Reshaping a nanobody against a cyanobacterial adenylyltransferase

The target is a probable nicotinate-nucleotide adenylyltransferase from Cyanobacteriota: MRIALFGTSADPPTAGHQAILCWLAERYDRVAVWAADNPFKSQQTPLQHRAQMLQLLIAEIDPQRQNIGFYQELSSHRTLETVEKAQQWGQVELTLVIGADLIEQLPRWYRIKDLLQQVQLLVIPRPGYGIEESDLARLRELGAKIAIADLTGLDVSSTAYRDRCDPEAVTPKVKAYIHQQHLYKCQDAPKEKLSIR

The starting nanobody is: QVQLQESGGGLVQAGGSLRLSCAASAATDNIDTMGWYRQAPGKERAAAAAATTAGTTTAADSVKGRFTISRDNAKNTVYLQMNSLKPEDTAVYYCAAQNGGSTTIDYWGQGTQVTVSS

Predicted complex (target, then binder):
Amino acid sequence: MRIALFGTSADPPTAGHQAILCWLAERYDRVAVWAADNPFKSQQTPLQHRAQMLQLLIAEIDPQRQNIGFYQELSSHRTLETVEKAQQWGQVELTLVIGADLIEQLPRWYRIKDLLQQVQLLVIPRPGYGIEESDLARLRELGAKIAIADLTGLDVSSTAYRDRCDPEAVTPKVKAYIHQQHLYKCQDAPKEKLSIR
Amino acid sequence: QVQLQESGGGLVQAGGSLRLSCAASAATDNIDTMGWYRQAPGKERAAAAAATTAGTTTAADSVKGRFTISRDNAKNTVYLQMNSLKPEDTAVYYCAAQNGGSTTIDYWGQGTQVTVSS
Repeated sequence: MRIALFGTSADPPTAGHQAILCWLAERYDRVAVWAADNPFKSQQTPLQHRAQMLQLLIAEIDPQRQNIGFYQELSSHRTLETVEKAQQWGQVELTLVIGADLIEQLPRWYRIKDLLQQVQLLVIPRPGYGIEESDLARLRELGAKIAIADLTGLDVSSTAYRDRCDPEAVTPKVKAYIHQQHLYKCQDAPKEKLSIR
Repeated sequence: QVQLQESGGGLVQAGGSLRLSCAASAATDNIDTMGWYRQAPGKERAAAAAATTAGTTTAADSVKGRFTISRDNAKNTVYLQMNSLKPEDTAVYYCAAQNGGSTTIDYWGQGTQVTVSS
């Protein structure tokens, strides 16, 4: 069973996150999603709300994707622990999904060599974050098996609508939840970096 | 075990300036983010400012424009330049550090008192 692991601090989740989840669902047997914390972010929406918004984001995918699931029990402060939990699902081939913004710091992760022995890496390109071959070479020396997601076909029609700086970047059920819970004032919901623990 | 040593706290008049330092020692290879939390009397500890190894910085809205964080990666040291200090900045300031990929603060300093008199 090939499983994509997608942890995110999405605050809030956006149509961009939804597009990535759909792209993963076409390429993996399971896409496992959870909400992650960022302790230095002083105004982070409480984890309970971000977890609920991620569940709403997944549930409103049309057509419905049965292989995308929300698994908050995967959340841990160390990604190696998350991977060990996912290994308990049986015979699995794990892919850790990370944003390009995390490539430079990855060598400093807790027990990174042990982590890289247990997962393949899938890098999601991010605007403003170059993917340097020297950084990839360093990760391969640490034992990484790396692929870079080709999102060009995904981006042309749907992401252009979602890159507008307005409330329409947030999906309908997430937008309704934000309003109901009085989250985020007059500021548009910022696009969250894709991040894995 | 990583140890964080703060210095530079003290008493200062309102409108004054202070510079905090925090040096990380031993086993620092996994640290990505270093920064400062503060705890004012009767309040919860809150993030004030942080800097990543790559040079990305953040600061709480309450201190933007007055506090500047900087970092010397070679010395594993983070600095907090605090200008235009107000009595409400009176707090214990804690150095904090986070390993790469972590979602929690992995290391805490003992804290240094900053007192701003009117």

The site is mostly loops. Target F40 lies against the binder's framework and all three CDRs, CDR3 runs past target D37 and H77, and CDR1 and CDR3 reach the helix bearing target Q105 and R108. Numbering is sequential along each chain, not by an antibody scheme. Every structure and every gain or loss described here is a computational estimate, not a measurement. Each round modifies the best design so far, the incumbent.

Round 1 makes G100F, T104R and I105P in CDR3. G100 has a backbone hydrogen bond to target R108, T104 rests on target H77, and I105 on P39 and F40. The predicted effect on binding is favorable, and all three carry forward. F100 lies against target Q105, R108 and W109, R104 forms a salt bridge with D37, and P105 hydrogen-bonds to H77 through its backbone. Added burial and charge pairing probably outweigh the loss of binder D32's bridge to R108, though the credit cannot be divided.

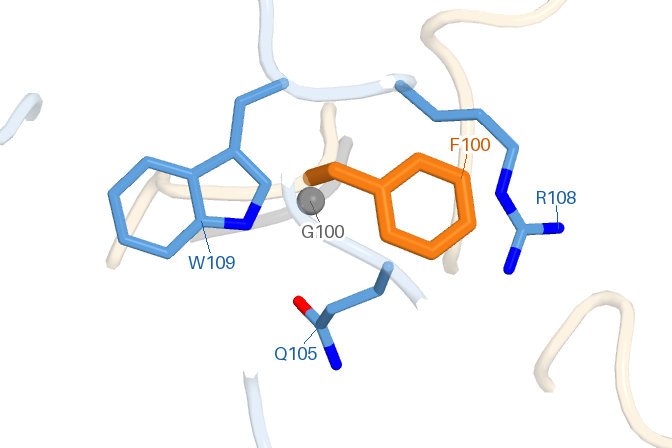
G100F beside target Q105, R108 and W109, with the old residue gray, the new one orange and the target blue. Each close-up shows one of several predicted models, with close polar atoms joined by dashes; the text follows the consensus of the predictions, so the two can differ.

Round 2 makes T33D in CDR1 and T58N in CDR2. T33 touches target F40, and T58 hydrogen-bonds to its backbone. This variant is predicted to bind more avidly, and becomes the incumbent. D33 stays on F40 and pairs with target K41, while N58 keeps the hydrogen bond and reaches K41 and S42. Both plausibly help by engaging more of this loop.

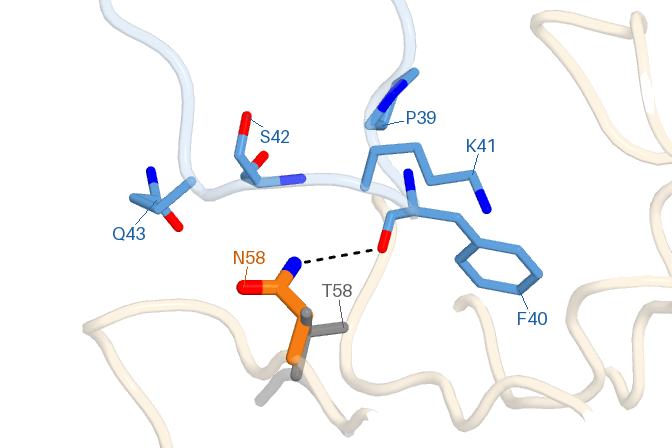
T58N with target P39 through Q43.

Round 3 tries the reversions D33T and F100G, at the salt bridge to target K41 and the ring against Q105, R108 and W109. Predicted affinity stands below the incumbent's. T33 touches only F40, neighboring binder D32 also loses a bridge to K41, and G100 returns to its backbone bond with R108. That bond apparently cannot make up for the charge pairing and packing together.

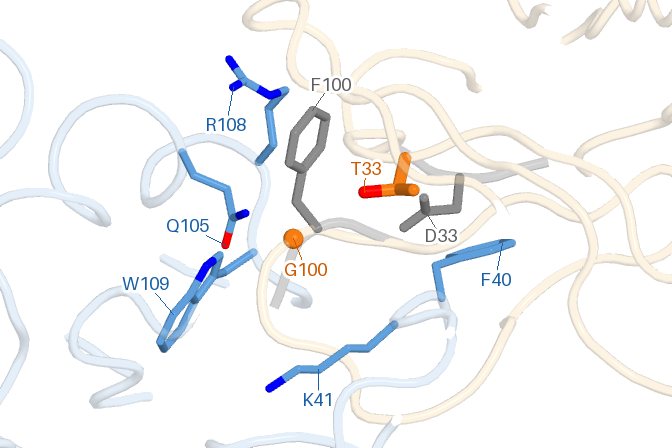
F100G and D33T with target F40, K41, Q105, R108 and W109.

Round 4 makes T52S and T103S. T52 only grazes target K41, while T103 lies on N38 and hydrogen-bonds to the backbone of S76 and H77. The computed effect is favorable, and this becomes the incumbent. Both serines keep the threonines' contacts, and binder N58 gains a hydrogen bond to the backbone of target P39. The contacts do little to explain the gain.

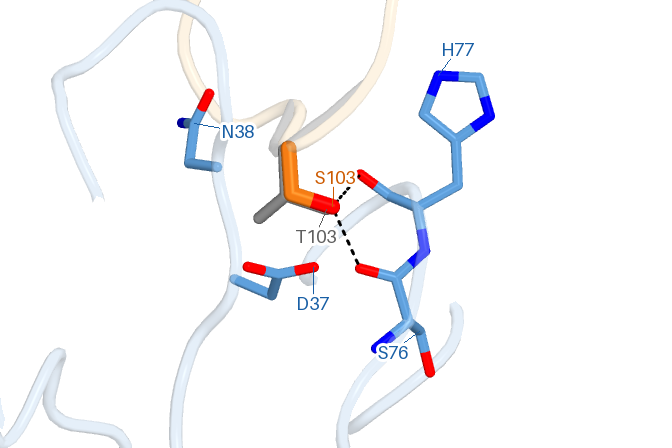
T103S with target D37, N38, S76 and H77.

Round 5 tries N30V, D33S and S103K. N30 hydrogen-bonds to the backbone of target R108 and touches Y110, D33 pairs with K41, and S103 bonds to S76 and H77. The variant is expected to bind far less avidly than the incumbent. V30 finds no lasting contact, S33 loses K41, and K103 keeps the backbone pairing with H77 but not the side-chain hydrogen bonds. Polar anchors vanish across the site, which probably accounts for the drop.

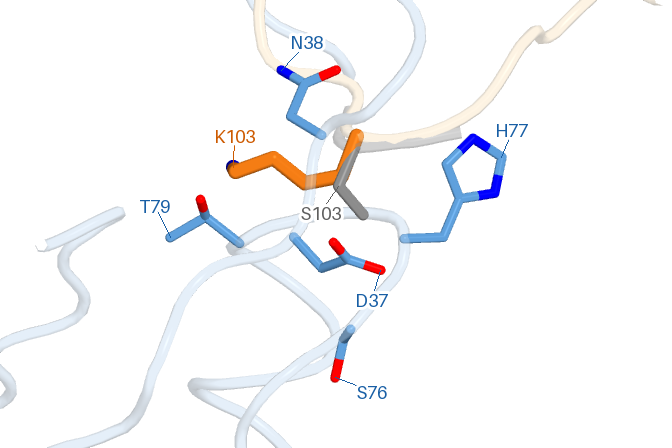
S103K with target D37, N38, S76, H77 and T79.

Round 6 tries N30M and P105L. N30 holds target R108 and Y110, whereas P105 now only brushes F40 and H77. Modelled affinity falls far below the incumbent's, and no reliable binding arrangement emerges. Methionine cannot reproduce the amide's hydrogen bond, and proline may have been shaping CDR3, but both explanations are conjecture.

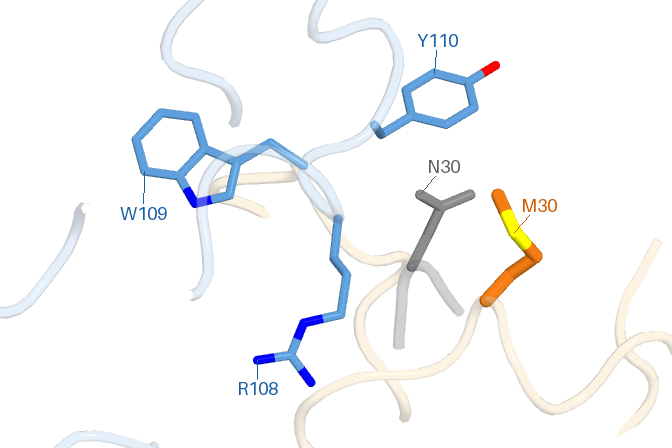
N30M, placed on the incumbent's pose, with target R108, W109 and Y110.

Round 7 tries S103D and D106N. S103 bonds to the backbone of target S76 and H77, and D106 hydrogen-bonds to H77 and pairs with R78. The predicted effect is detrimental. D103 gains a salt bridge to target R197 but loses the serine's side-chain bonds and sits against acidic D37, and N106 merely touches R78. The new charge pair seems a poor exchange.

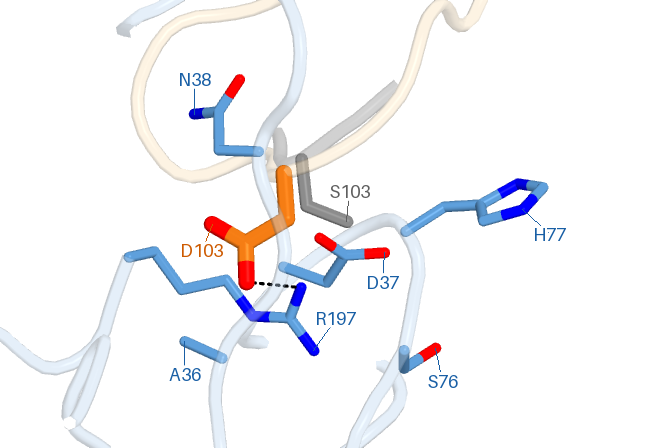
S103D with target A36, D37, N38, S76, H77 and R197.

Round 8 tries D29Y and G101M. D29 has only marginal contact with target R108, while G101 hydrogen-bonds to T79 through its backbone. The variant is expected to bind far less avidly, and the model cannot place it with confidence. Such a close backbone approach may depend on glycine's small size or flexibility, although the tyrosine could also be responsible.

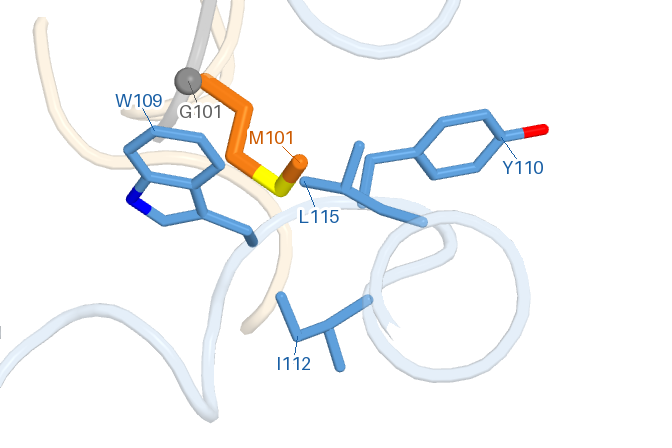
G101M, placed on the incumbent's pose, with target W109, Y110, I112 and L115.

Round 9 tries N58L, N99S and S103A. N58 bonds to the backbone of target P39 and F40, N99 rests on Y110, and S103 bonds to S76 and H77. Predicted affinity stands far below the incumbent's. L58 still lies along the F40 loop but makes no hydrogen bonds, S99 loses Y110, and A103 retains only H77. Nonpolar contact appears no substitute for hydrogen bonds to this exposed backbone.

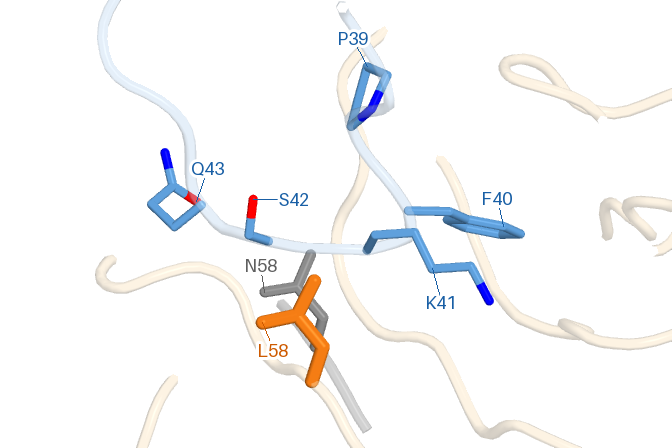
N58L with target P39 through Q43.

Round 10 tries G101M, R104S and D106T. G101 bonds to target T79, R104 pairs with D37, and D106 with R78. The computed effect is strongly detrimental, with no trustworthy pose to inspect. Serine and threonine cannot form those salt bridges, and methionine may crowd the backbone contact, so there are several plausible causes.

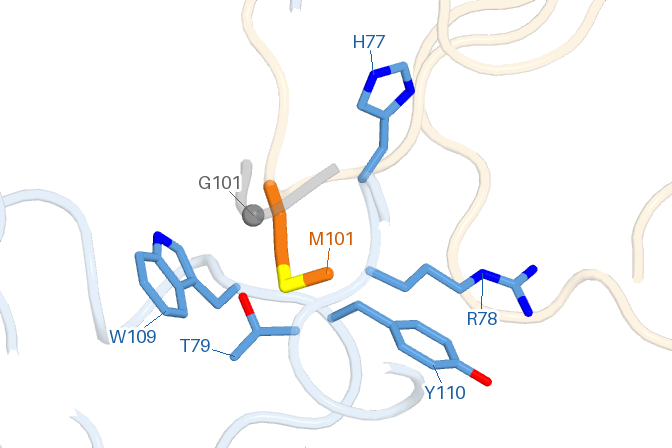
G101M with target H77, R78, T79, W109 and Y110.

Round 11 tries N30A and F100G. N30 touches target R108 and Y110, and F100 covers Q105, R108 and W109. The variant is predicted to bind less avidly than the incumbent. A30 and G100 only skim this patch, and binder N99 loses Y110 as well. The small replacements presumably leave it underfilled.

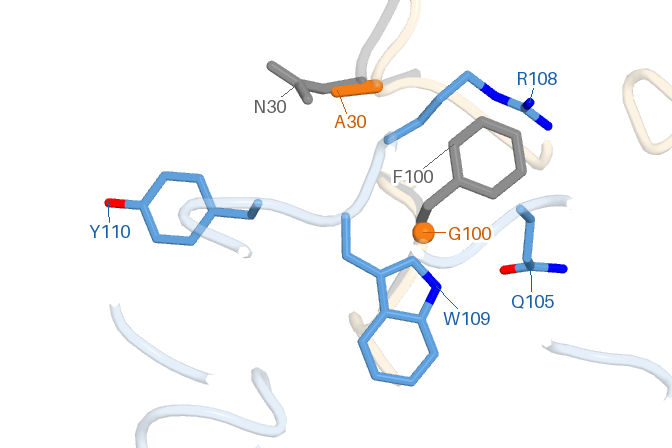
F100G and N30A with target Q105, R108, W109 and Y110.

Round 12 tries G35S and R104N. G35 sits at the edge of contact with target F40, and R104 pairs with D37 while lying on P39 and H77. Modelled affinity stands far below the incumbent's, and the binder's position becomes uncertain. Asparagine lacks arginine's charge and reach, and serine may take up room that F40 needs.

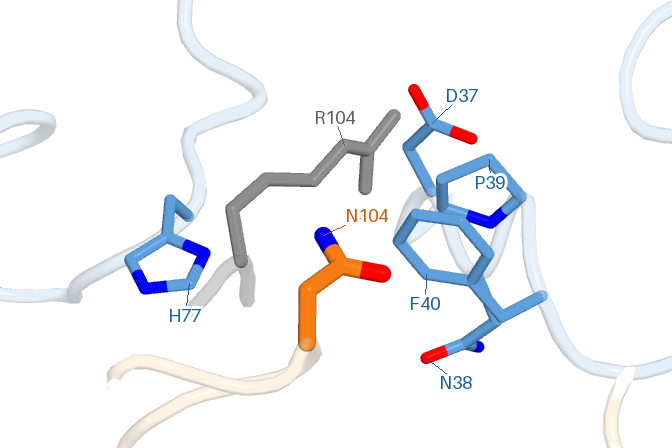
R104N with target D37 through F40 and H77.

Round 13 tries the reversions S103T and R104T. S103 bonds to target S76 and H77, and R104 spans D37, P39 and H77. The predicted effect is detrimental. T103 keeps the serine's contacts, but T104 holds only H77, and binder G101 loses its bonds to target T79. Losing the arginine is the more visible explanation, though the extra methyl at 103 may contribute.

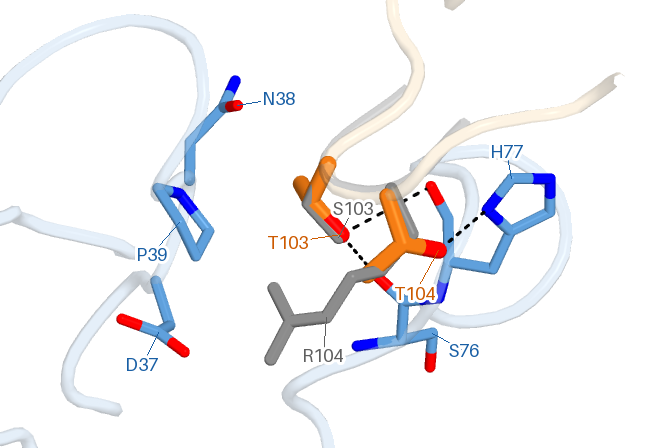
S103T and R104T with target D37, N38, P39, S76 and H77.

Round 14 tries A50I, N99I and D106Q. A50 lies against target F40, N99 against Y110, and D106 pairs with R78. The variant is expected to bind far less avidly, and yields no dependable complex. Isoleucine at 50 could crowd F40, and glutamine removes the charge facing R78, but the part played by each replacement is unresolved.

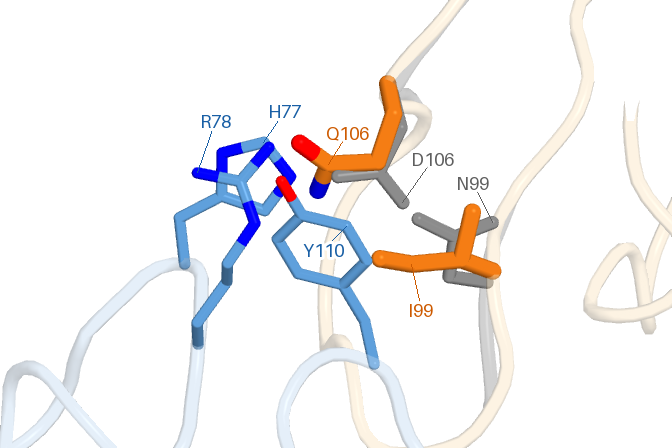
D106Q and N99I, placed on the incumbent's pose, with target H77, R78 and Y110.

Round 15 tries D33Q and G101N. D33 pairs with target K41, and G101 bonds to T79 through its backbone. Predicted affinity stands far below the incumbent's. N101 makes its own hydrogen bonds to T79 and touches W109, so a side chain can fit here, but the glycine's backbone bonds are gone. Neither Q33 nor binder D32 pairs with K41. Lost charge pairing and a shifted CDR3 probably outweigh the new contacts.

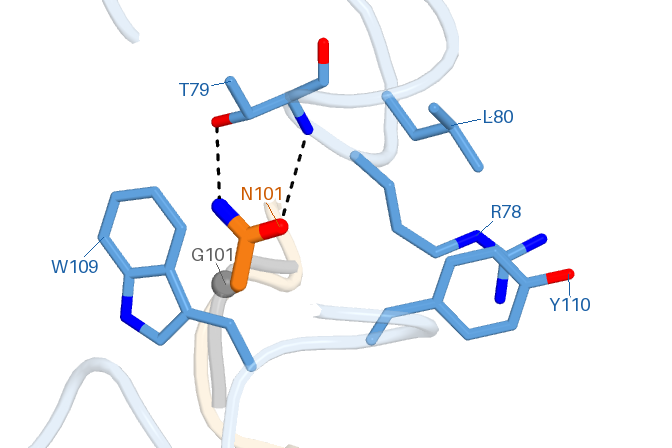
G101N with target R78, T79, L80, W109 and Y110.

Round 16 tries G35S, F100I and R104F. G35 grazes target F40, F100 covers Q105, R108 and W109, and R104 pairs with D37. The computed effect is strongly detrimental, and no convincing pose is found. Phenylalanine at 104 offers the acid no partner, isoleucine lacks a flat ring, and serine may again crowd F40. Any of these could matter.

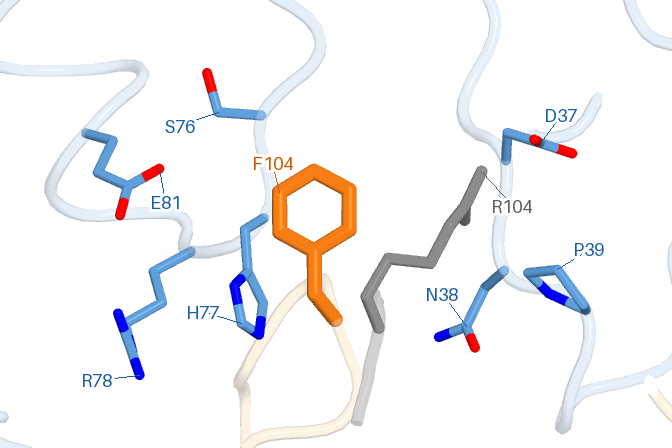
R104F, placed on the incumbent's pose, with target D37, N38, P39, S76, H77, R78 and E81.

The best design is the one from round 4, carrying T33D, T52S, T58N, G100F, T103S, T104R and I105P. It has a confidently modelled interface and is predicted to bind far better than the start: QVQLQESGGGLVQAGGSLRLSCAASAATDNIDDMGWYRQAPGKERAAAAAASTAGTTNAADSVKGRFTISRDNAKNTVYLQMNSLKPEDTAVYYCAAQNFGSSRPDYWGQGTQVTVSS

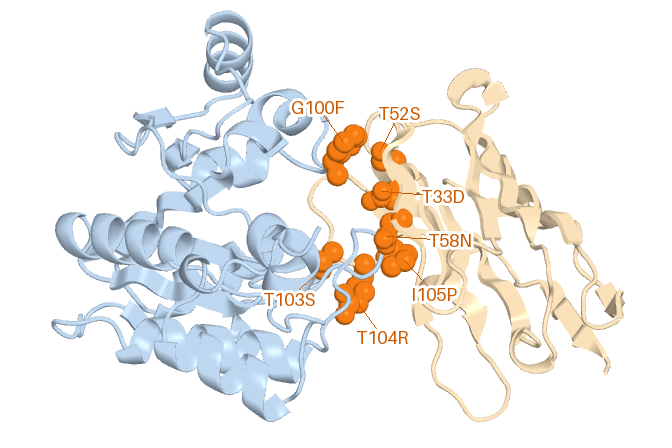
The final complex, with the target pale blue, the binder pale orange and the changed side chains as orange spheres.

The predictions favor a binder that cradles target F40 and meets the surrounding loops with matched charges and hydrogen bonds. Binder Y37, A47, A50, A96 and Q98 form the cradle. Around it, they favor aspartates at binder 32 and 33 for target K41, arginine at 104 for D37, and aspartate at 106 for R78. Small polar side chains suit the target's exposed backbone: asparagine at 30 for R108, asparagine at 58 for P39 and F40, and serine at 103 for S76 and H77. An aromatic ring at 100 suits the Q105, R108 and W109 patch, with N99 on Y110, glycine at 101 beside T79, and proline retained at 105.

They disfavor neutralizing those charges, trading the hydrogen-bonding side chains for nonpolar ones, placing a charge at 103, and adding bulk at 35, 50 or 101. Because every round combines replacements, these preferences are inferred from groups, and are best supported where they recur, as at 30, 33, 101, 104 and 106.